Editing an antibody against a Panagrolaimus BTB domain-containing protein

The antibody in this study covered a mostly helical face of a BTB domain-containing protein from Panagrolaimus. Tyrosine, histidine and methionine side chains lay across that surface, and its flanking loops carried many acidic residues. The binder was an Fv, made of heavy-chain and light-chain variable domains.

Target sequence: MGSGMKEAVENRIYIDDFTFEAVKLVIEYLYERNIRNKINEENAYELLHFADKYDVRGLKHVLQDVLMQKITVPNVCMFANMSITSNAHELRECCICFLLKCVGKSVIADVQALDDEISCEVGRRSLL

Starting binder: VH: QVQLQESGPGLVAPSQSLSITCTVSGFSLTDYSVNWVRQPPGKGLEWLGMIWYNGRKYYNSALKSRLSISKDNSKSQVFLKMNSLHTDDTARYYCARDRFPSLEYWGQGTTVTVSS VL: DIVLTQSPASLSASVGETVTITCRASGNVAGPLAWYQQKQGKSPQLLVYYASNLADGVPSRFSGSGSGTQYSLKINSLQPDDFGSYYCQHQYPRATFGGGTKLEIK

The two are predicted to dock like this:
Amino acid sequence: MGSGMKEAVENRIYIDDFTFEAVKLVIEYLYERNIRNKINEENAYELLHFADKYDVRGLKHVLQDVLMQKITVPNVCMFANMSITSNAHELRECCICFLLKCVGKSVIADVQALDDEISCEVGRRSLL
Amino acid sequence: QVQLQESGPGLVAPSQSLSITCTVSGFSLTDYSVNWVRQPPGKGLEWLGMIWYNGRKYYNSALKSRLSISKDNSKSQVFLKMNSLHTDDTARYYCARDRFPSLEYWGQGTTVTVSS
Amino acid sequence: DIVLTQSPASLSASVGETVTITCRASGNVAGPLAWYQQKQGKSPQLLVYYASNLADGVPSRFSGSGSGTQYSLKINSLQPDDFGSYYCQHQYPRATFGGGTKLEIK
Repeated sequence: MGSGMKEAVENRIYIDDFTFEAVKLVIEYLYERNIRNKINEENAYELLHFADKYDVRGLKHVLQDVLMQKITVPNVCMFANMSITSNAHELRECCICFLLKCVGKSVIADVQALDDEISCEVGRRSLL
Repeated sequence: QVQLQESGPGLVAPSQSLSITCTVSGFSLTDYSVNWVRQPPGKGLEWLGMIWYNGRKYYNSALKSRLSISKDNSKSQVFLKMNSLHTDDTARYYCARDRFPSLEYWGQGTTVTVSS
Repeated sequence: DIVLTQSPASLSASVGETVTITCRASGNVAGPLAWYQQKQGKSPQLLVYYASNLADGVPSRFSGSGSGTQYSLKINSLQPDDFGSYYCQHQYPRATFGGGTKLEIK
């Protein structure tokens, strides 16, 4: 990441696409600061969207790595849907594997909110 | 300056199709997503669907079989089509650009009345 | 899909009072919850995004709060211009609006 990307991201603070807090974390990442302990359910969606829209691949990888460690029964459908909307392929795979382990063992209260692509893939793999 | 403007037919007969155009300015449809929302007279807001900057589409689950959203990036236009109209489809129809995923810029809306 | 239940459905208050409107979600909506104001005959306007961030130009007497399934919009020192309808909204990726709260002058 060159100085042009850092300056372009800094200018995004003044555009109404993303919150100041999210852009601040992206800038911290680009200046090689550790942001892992600042990634959570509340900011994950926006940060993943930023990383996808502006093709910040290193950030997308860090976000996925953190989120994969945080998958739970209450959040798996939300994280799976994030993975589809932001093209987060590592997180998608991890959520699918987690959901497969839940089949017949755990109740997932918000499963009807799950993206159809994820539901179809879980259904397909459960037959294999 | 961000602006959205809806243009629709006004009055439509039941069982026919509705077509509404949202013309946008001040931003590119390749950078931002556009949502459709309606409001029946005296009632609340109902989200209809959206088309993302990359062309991915999402629809209200209850209405999905009757809805189609498309866009023409070069003309700065987003299109809403709804088939098999009922009288309870009478509403004001809005398009809105999101501050992903909230709706910061709204058009004025266009009223569509479905009546014999 | 997530269902948003707003309380109260209608509310009467006087200028200068403080009011709170609530939005309860049927499932965890951690992340993007928004609040909108709609005045009679006008388009909705964004007040709050990501639960607690004020949109540009919104007076600081508005505040949003909450997490998980419970969210609130607080309006301090009501002004005449604040009367109208208020909606909460969640989007992920399909959107849902609450049923609305009509705020009327007493």

All structures and binding outcomes here were computed, and none was measured at the bench. Residues are numbered sequentially along each chain, not by an antibody numbering scheme. A script chose the edits, and each variant was compared with the best design so far, called the template.

1. Judged against the template, the heavy-chain W52A variant had a looser predicted hold on the target. Trp52, in CDR-H2, had rested against the target's His49 and Thr85. With alanine there, the model gave no reliable placement, so the new contacts could not be read. A methyl group covers far less surface than an indole ring, which may explain the loss. The tryptophan stayed.

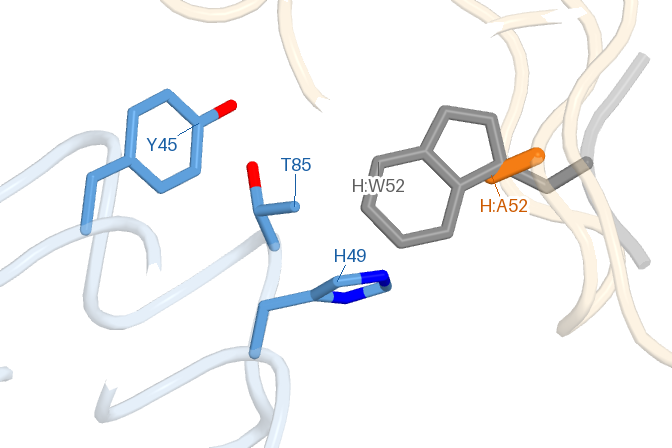
Heavy-chain W52A beside target Tyr45, His49 and Thr85, with the old side chain in gray, the new one in orange and target residues in blue. The close-ups each come from a single predicted structure, whose polar contacts are dashed; a bond that most other predictions lack is treated as absent in the text.

2. With heavy-chain F100Y, the modelled association seemed to hold steady. Phe100, in CDR-H3, had lain against the target's Tyr45 and His49, whereas tyrosine touched only Tyr45. The edit added a hydroxyl while preserving the ring, and that ring's contact with Tyr45 was perhaps enough here. The template was unchanged.

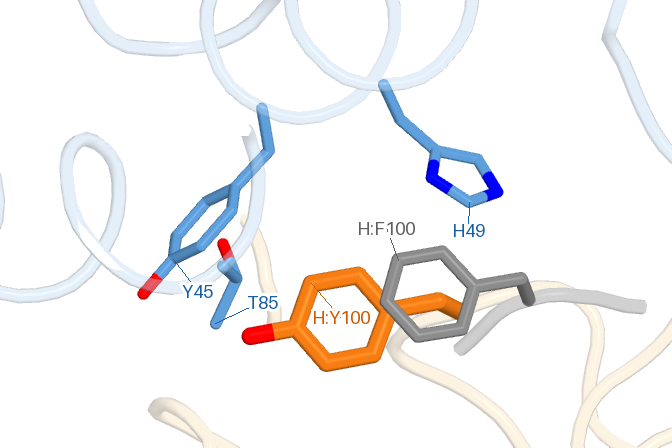
Heavy-chain F100Y with target Tyr45, His49 and Thr85.

3. For the binder carrying heavy-chain R99K, predicted association was on par with the template. Arg99, also in CDR-H3, had leaned on the target's Asp16 and hydrogen-bonded to its backbone. Lysine gave up the packing but kept the bond, suggesting that either long, positive side chain could serve beside this acidic loop. Arginine was retained.

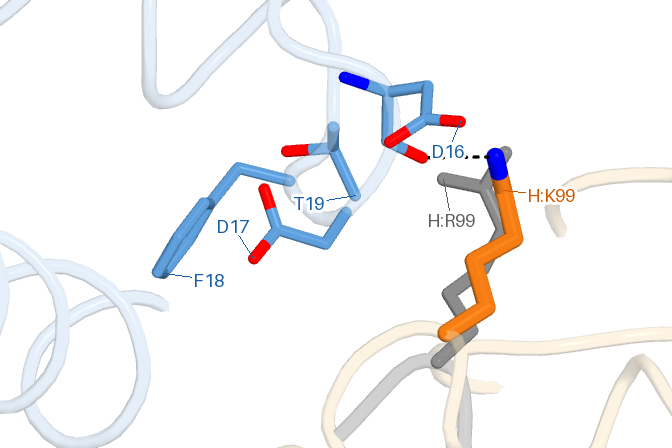
Heavy-chain R99K near target Asp16, Asp17, Phe18 and Thr19.

4. Heavy-chain R97K, at the base of CDR-H3, had a neutral influence on predicted binding. Arg97 had formed a salt bridge with the target's Asp16, but lysine found no lasting partner on the target. Light-chain Tyr49 also lost touch with target Thr19. Neither contact appeared to count for much, and the edit was not adopted.

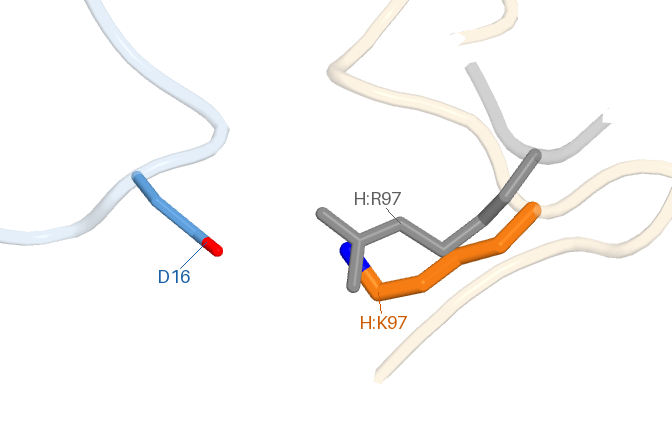
Heavy-chain R97K and target Asp16.

5. Heavy-chain Y58I came out positive for computed binding. Tyr58, in CDR-H2, had only grazed the target's Ile84, Thr85 and Asp115, and isoleucine made no consistent target contact. Elsewhere, heavy-chain Arg56 lost its salt bridge to target Glu117, and light-chain Pro93 came away from target Thr85. These losses do not explain an improvement, although removing a bulky ring may have let the binder settle differently. This variant became the template.

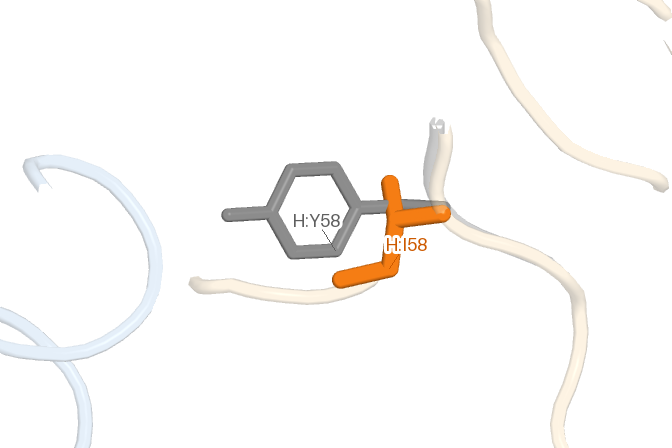
Heavy-chain Y58I, with the old binder laid onto the new pose and no target residue near enough to be drawn.

6. With heavy-chain F100Y added to the Ile58 template, the binder was expected to underperform. Phenylalanine had contacted the target's Tyr45 and His49, while tyrosine contacted Tyr45 and Glu46. Heavy-chain Arg99 also came to rest on target Asp17. Losing His49 could not be the whole explanation, since the same loss had been tolerated in variant 2. The hydroxyl may have fitted less comfortably in this background, and Phe100 stayed.

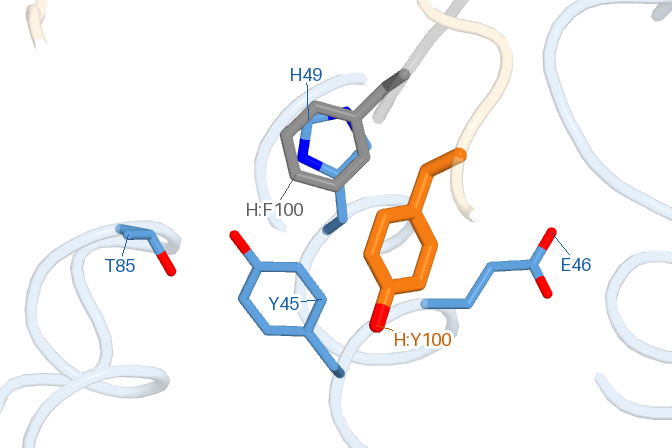
Heavy-chain F100Y among target Tyr45, Glu46, His49 and Thr85.

7. Against the template, the light-chain P93Y variant had a firmer predicted grip. Pro93, in CDR-L3, had reached only the target's Asn81. Tyrosine spread across Asn81, Thr85 and Asp115, and hydrogen-bonded to Asp115. Its neighbors joined in: light-chain Tyr92 made a hydrogen bond from its backbone to target Tyr45, and light-chain Arg94 formed a salt bridge with target Asp116. A large ring with a polar tip plausibly suited this junction of helix and acidic loop, and replacing proline may also have freed the backbone. The edit was carried forward.

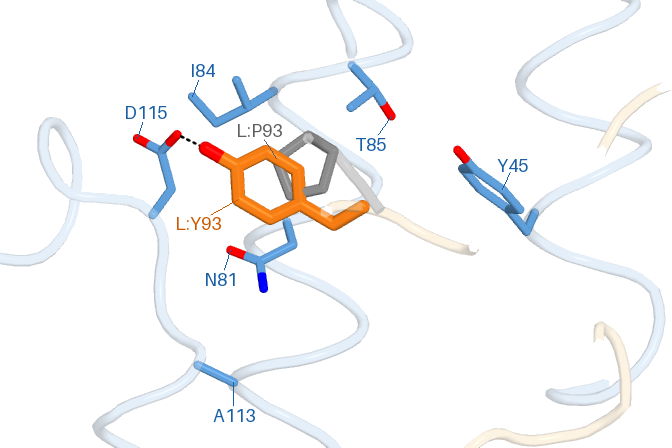
Light-chain P93Y with target Tyr45, Asn81, Ile84, Thr85, Ala113 and Asp115.

8. With heavy-chain F100Y on the template that now included light-chain Tyr93, computed association appeared unchanged. Tyrosine kept phenylalanine's packing against the target's Tyr45 and His49 and added a hydrogen bond to Tyr45. However, a backbone-to-backbone bond between position 100 and target Asp17 disappeared, as did a hydrogen bond from heavy-chain Tyr32 to target Asp16. Gains and losses may have cancelled. The hydroxyl had brought no predicted benefit in any of these backgrounds, so phenylalanine remained.

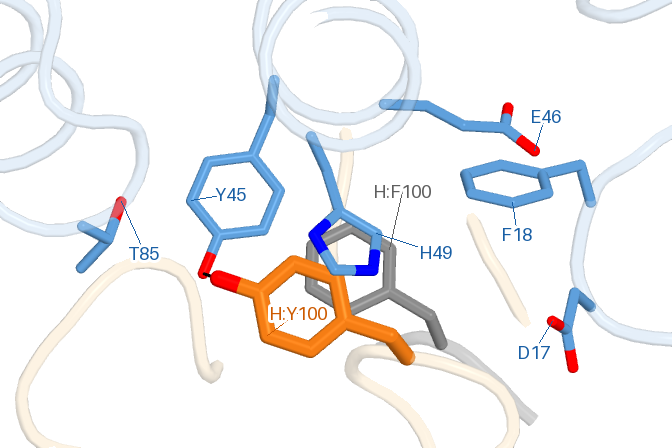
Heavy-chain F100Y with target Asp17, Phe18, Tyr45, Glu46, His49 and Thr85.

9. For heavy-chain R97I, modelled association was level with the template. Uncharged isoleucine could not keep Arg97's salt bridge to the target's Asp16 and made no stable target contact. Heavy-chain Arg99 took up a bridge to Asp16, and heavy-chain Phe100 gained contact with target Phe18. Together with the lysine variant, this suggested that the bridge from position 97 was dispensable. The template kept Arg97.

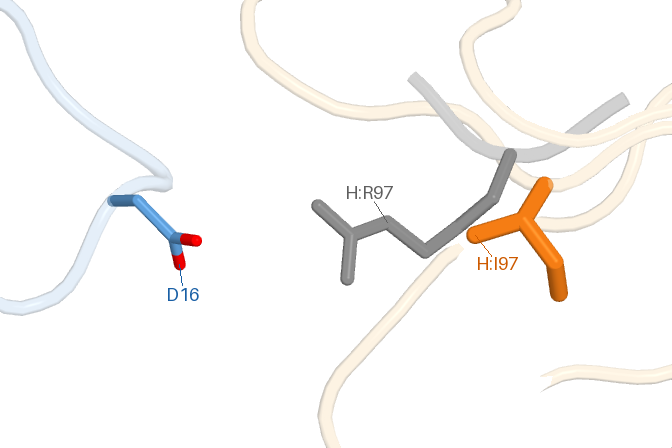
Heavy-chain R97I and target Asp16.

10. Heavy-chain Y53I together with light-chain Y49F strongly disfavored predicted binding. Tyr53, in CDR-H2, had nestled against the target's His49 and Lys53 while hydrogen-bonding to Asp52. Isoleucine, with neither ring nor hydroxyl, kept only the Lys53 contact. In the light-chain framework, Phe49 sat against target Thr19 just as tyrosine had. The contacts pointed to Y53I as the likelier cause, but neither edit was tested alone. Both were discarded.

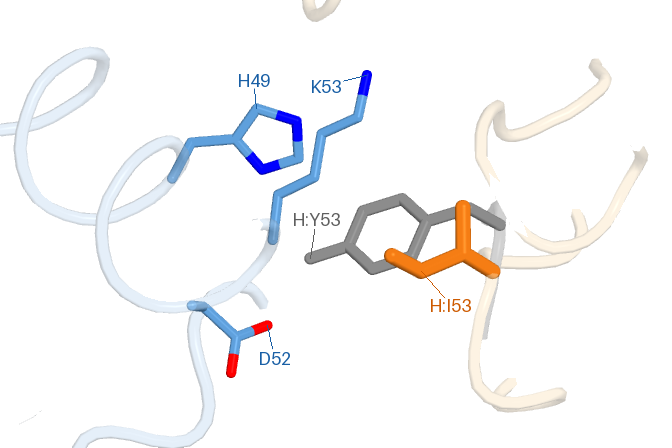
Heavy-chain Y53I beside target His49, Asp52 and Lys53.

11. The computed outcome of light-chain P32I was a gain in binding. Pro32, in CDR-L1, had made no persistent contact, whereas isoleucine reached the target's Tyr45. A branched hydrocarbon side chain is a natural partner for an aromatic ring, and the added packing probably helped. The gain came even though heavy-chain Arg56 left target Ile84 and light-chain Tyr49 left target Thr19. Ile32 joined the template.

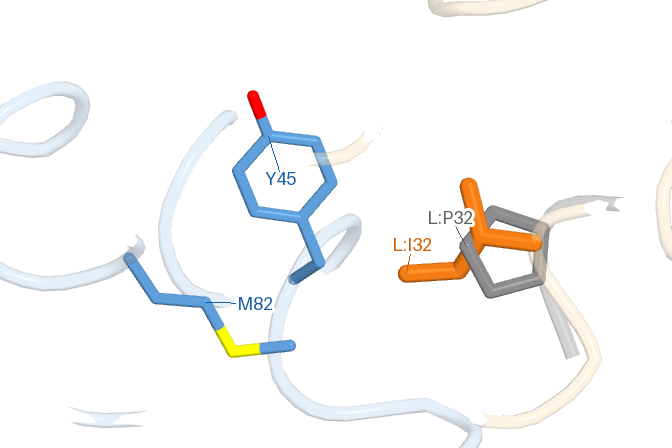
Light-chain P32I with target Tyr45 and Met82.

12. With heavy-chain N54R and E104K both included, the binder was predicted to outbind the template. Asn54, in CDR-H2, had merely brushed the target's Asp52, but arginine formed a salt bridge with it and hydrogen-bonded to its backbone. Glu104, in CDR-H3, had held a negative charge near target Asp16, and lysine removed that pairing without making a steady contact of its own. Heavy-chain Arg56 returned to target Ile84 and heavy-chain Arg99 bonded to the backbone of target Asp17, while light-chain Tyr93 lost target Thr85. Both edits made electrostatic sense on an acidic surface, though their contributions could not be separated. Both were carried forward.

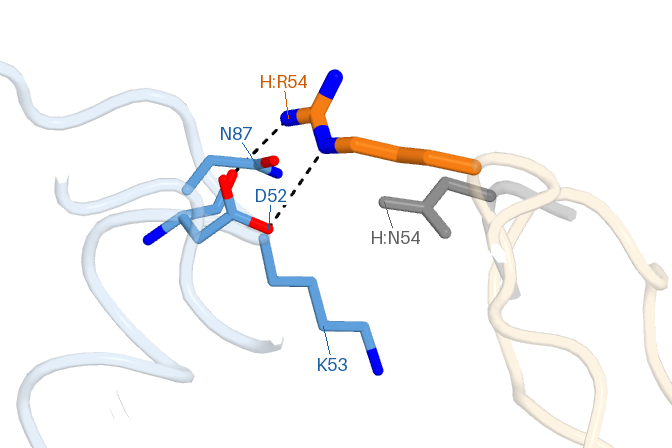
Heavy-chain N54R with target Asp52, Lys53 and Asn87.

13. On this template, the heavy-chain R99K variant's modelled hold was neither firmer nor looser. Arg99 had been hydrogen-bonded to the backbone of the target's Asp17, while lysine only skimmed Asp16 and Asp17. As in variant 3, the positive charge was preserved, and the exact bonding seemed to matter little. Arginine stayed.

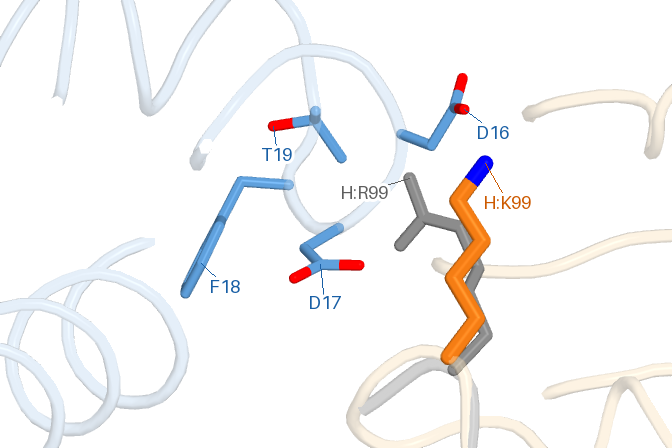
Heavy-chain R99K near target Asp16, Asp17, Phe18 and Thr19.

14. With light-chain Y92F, predicted association seemed to stay where it was. The CDR-L3 ring still lay against the target's Tyr45, Met78, Asn81 and Met82, although the backbone hydrogen bond to Tyr45 passed from position 92 to light-chain Tyr93. Light-chain Arg94 traded its salt bridge with target Asp116 for a bond to the backbone of target Ala113, and heavy-chain Arg99 bonded to the backbone of target Phe18. The hydroxyl appeared to be optional on this methionine-rich patch. The edit was not kept.

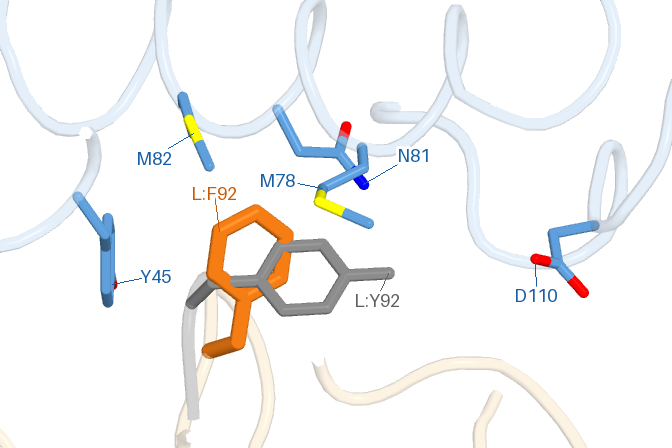
Light-chain Y92F with target Tyr45, Met78, Asn81, Met82 and Asp110.

The best design overall was variant 12, which carried heavy-chain N54R, Y58I and E104K and light-chain P32I and P93Y. Its predicted binding was far better than that of the starting antibody, and its interface was modelled with confidence.

Final binder: VH: QVQLQESGPGLVAPSQSLSITCTVSGFSLTDYSVNWVRQPPGKGLEWLGMIWYRGRKIYNSALKSRLSISKDNSKSQVFLKMNSLHTDDTARYYCARDRFPSLKYWGQGTTVTVSS VL: DIVLTQSPASLSASVGETVTITCRASGNVAGILAWYQQKQGKSPQLLVYYASNLADGVPSRFSGSGSGTQYSLKINSLQPDDFGSYYCQHQYYRATFGGGTKLEIK

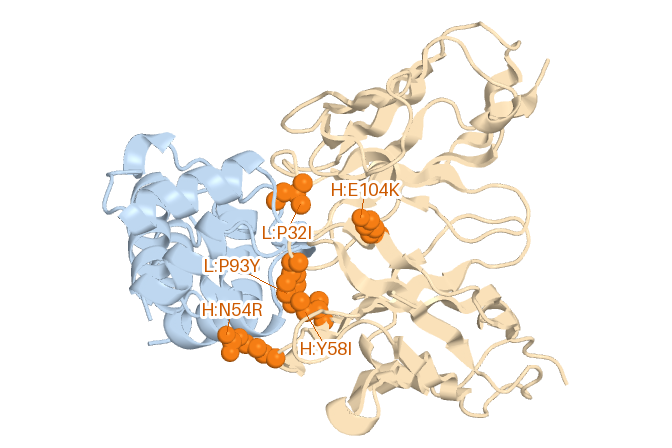
The whole final complex, with the target in pale blue, the binder in pale orange and the side chains that differ from the start as orange spheres.

For this target, the predictions favored hydrophobic cover around Tyr45, supplied by heavy-chain Phe100, light-chain Ile32 and an aromatic ring at light-chain 92 that also reached target Met78 and Met82. They favored large aromatics nearby: heavy-chain Trp52 against target Thr85, light-chain Tyr93 bonding to target Asp115, and probably heavy-chain Tyr53 at target His49 and Asp52. At the acidic edges, they favored arginine at heavy-chain 54 facing target Asp52, paired with lysine in place of glutamate at heavy-chain 104. Heavy-chain 58 did better with isoleucine than tyrosine, for reasons that remained unclear, while heavy-chain 97 and 99 tolerated the substitutions tried. The changes to avoid, by these predictions, were shrinking heavy-chain Trp52 to alanine, combining heavy-chain Y53I with light-chain Y49F, and adding a hydroxyl to heavy-chain Phe100, which was neutral at best.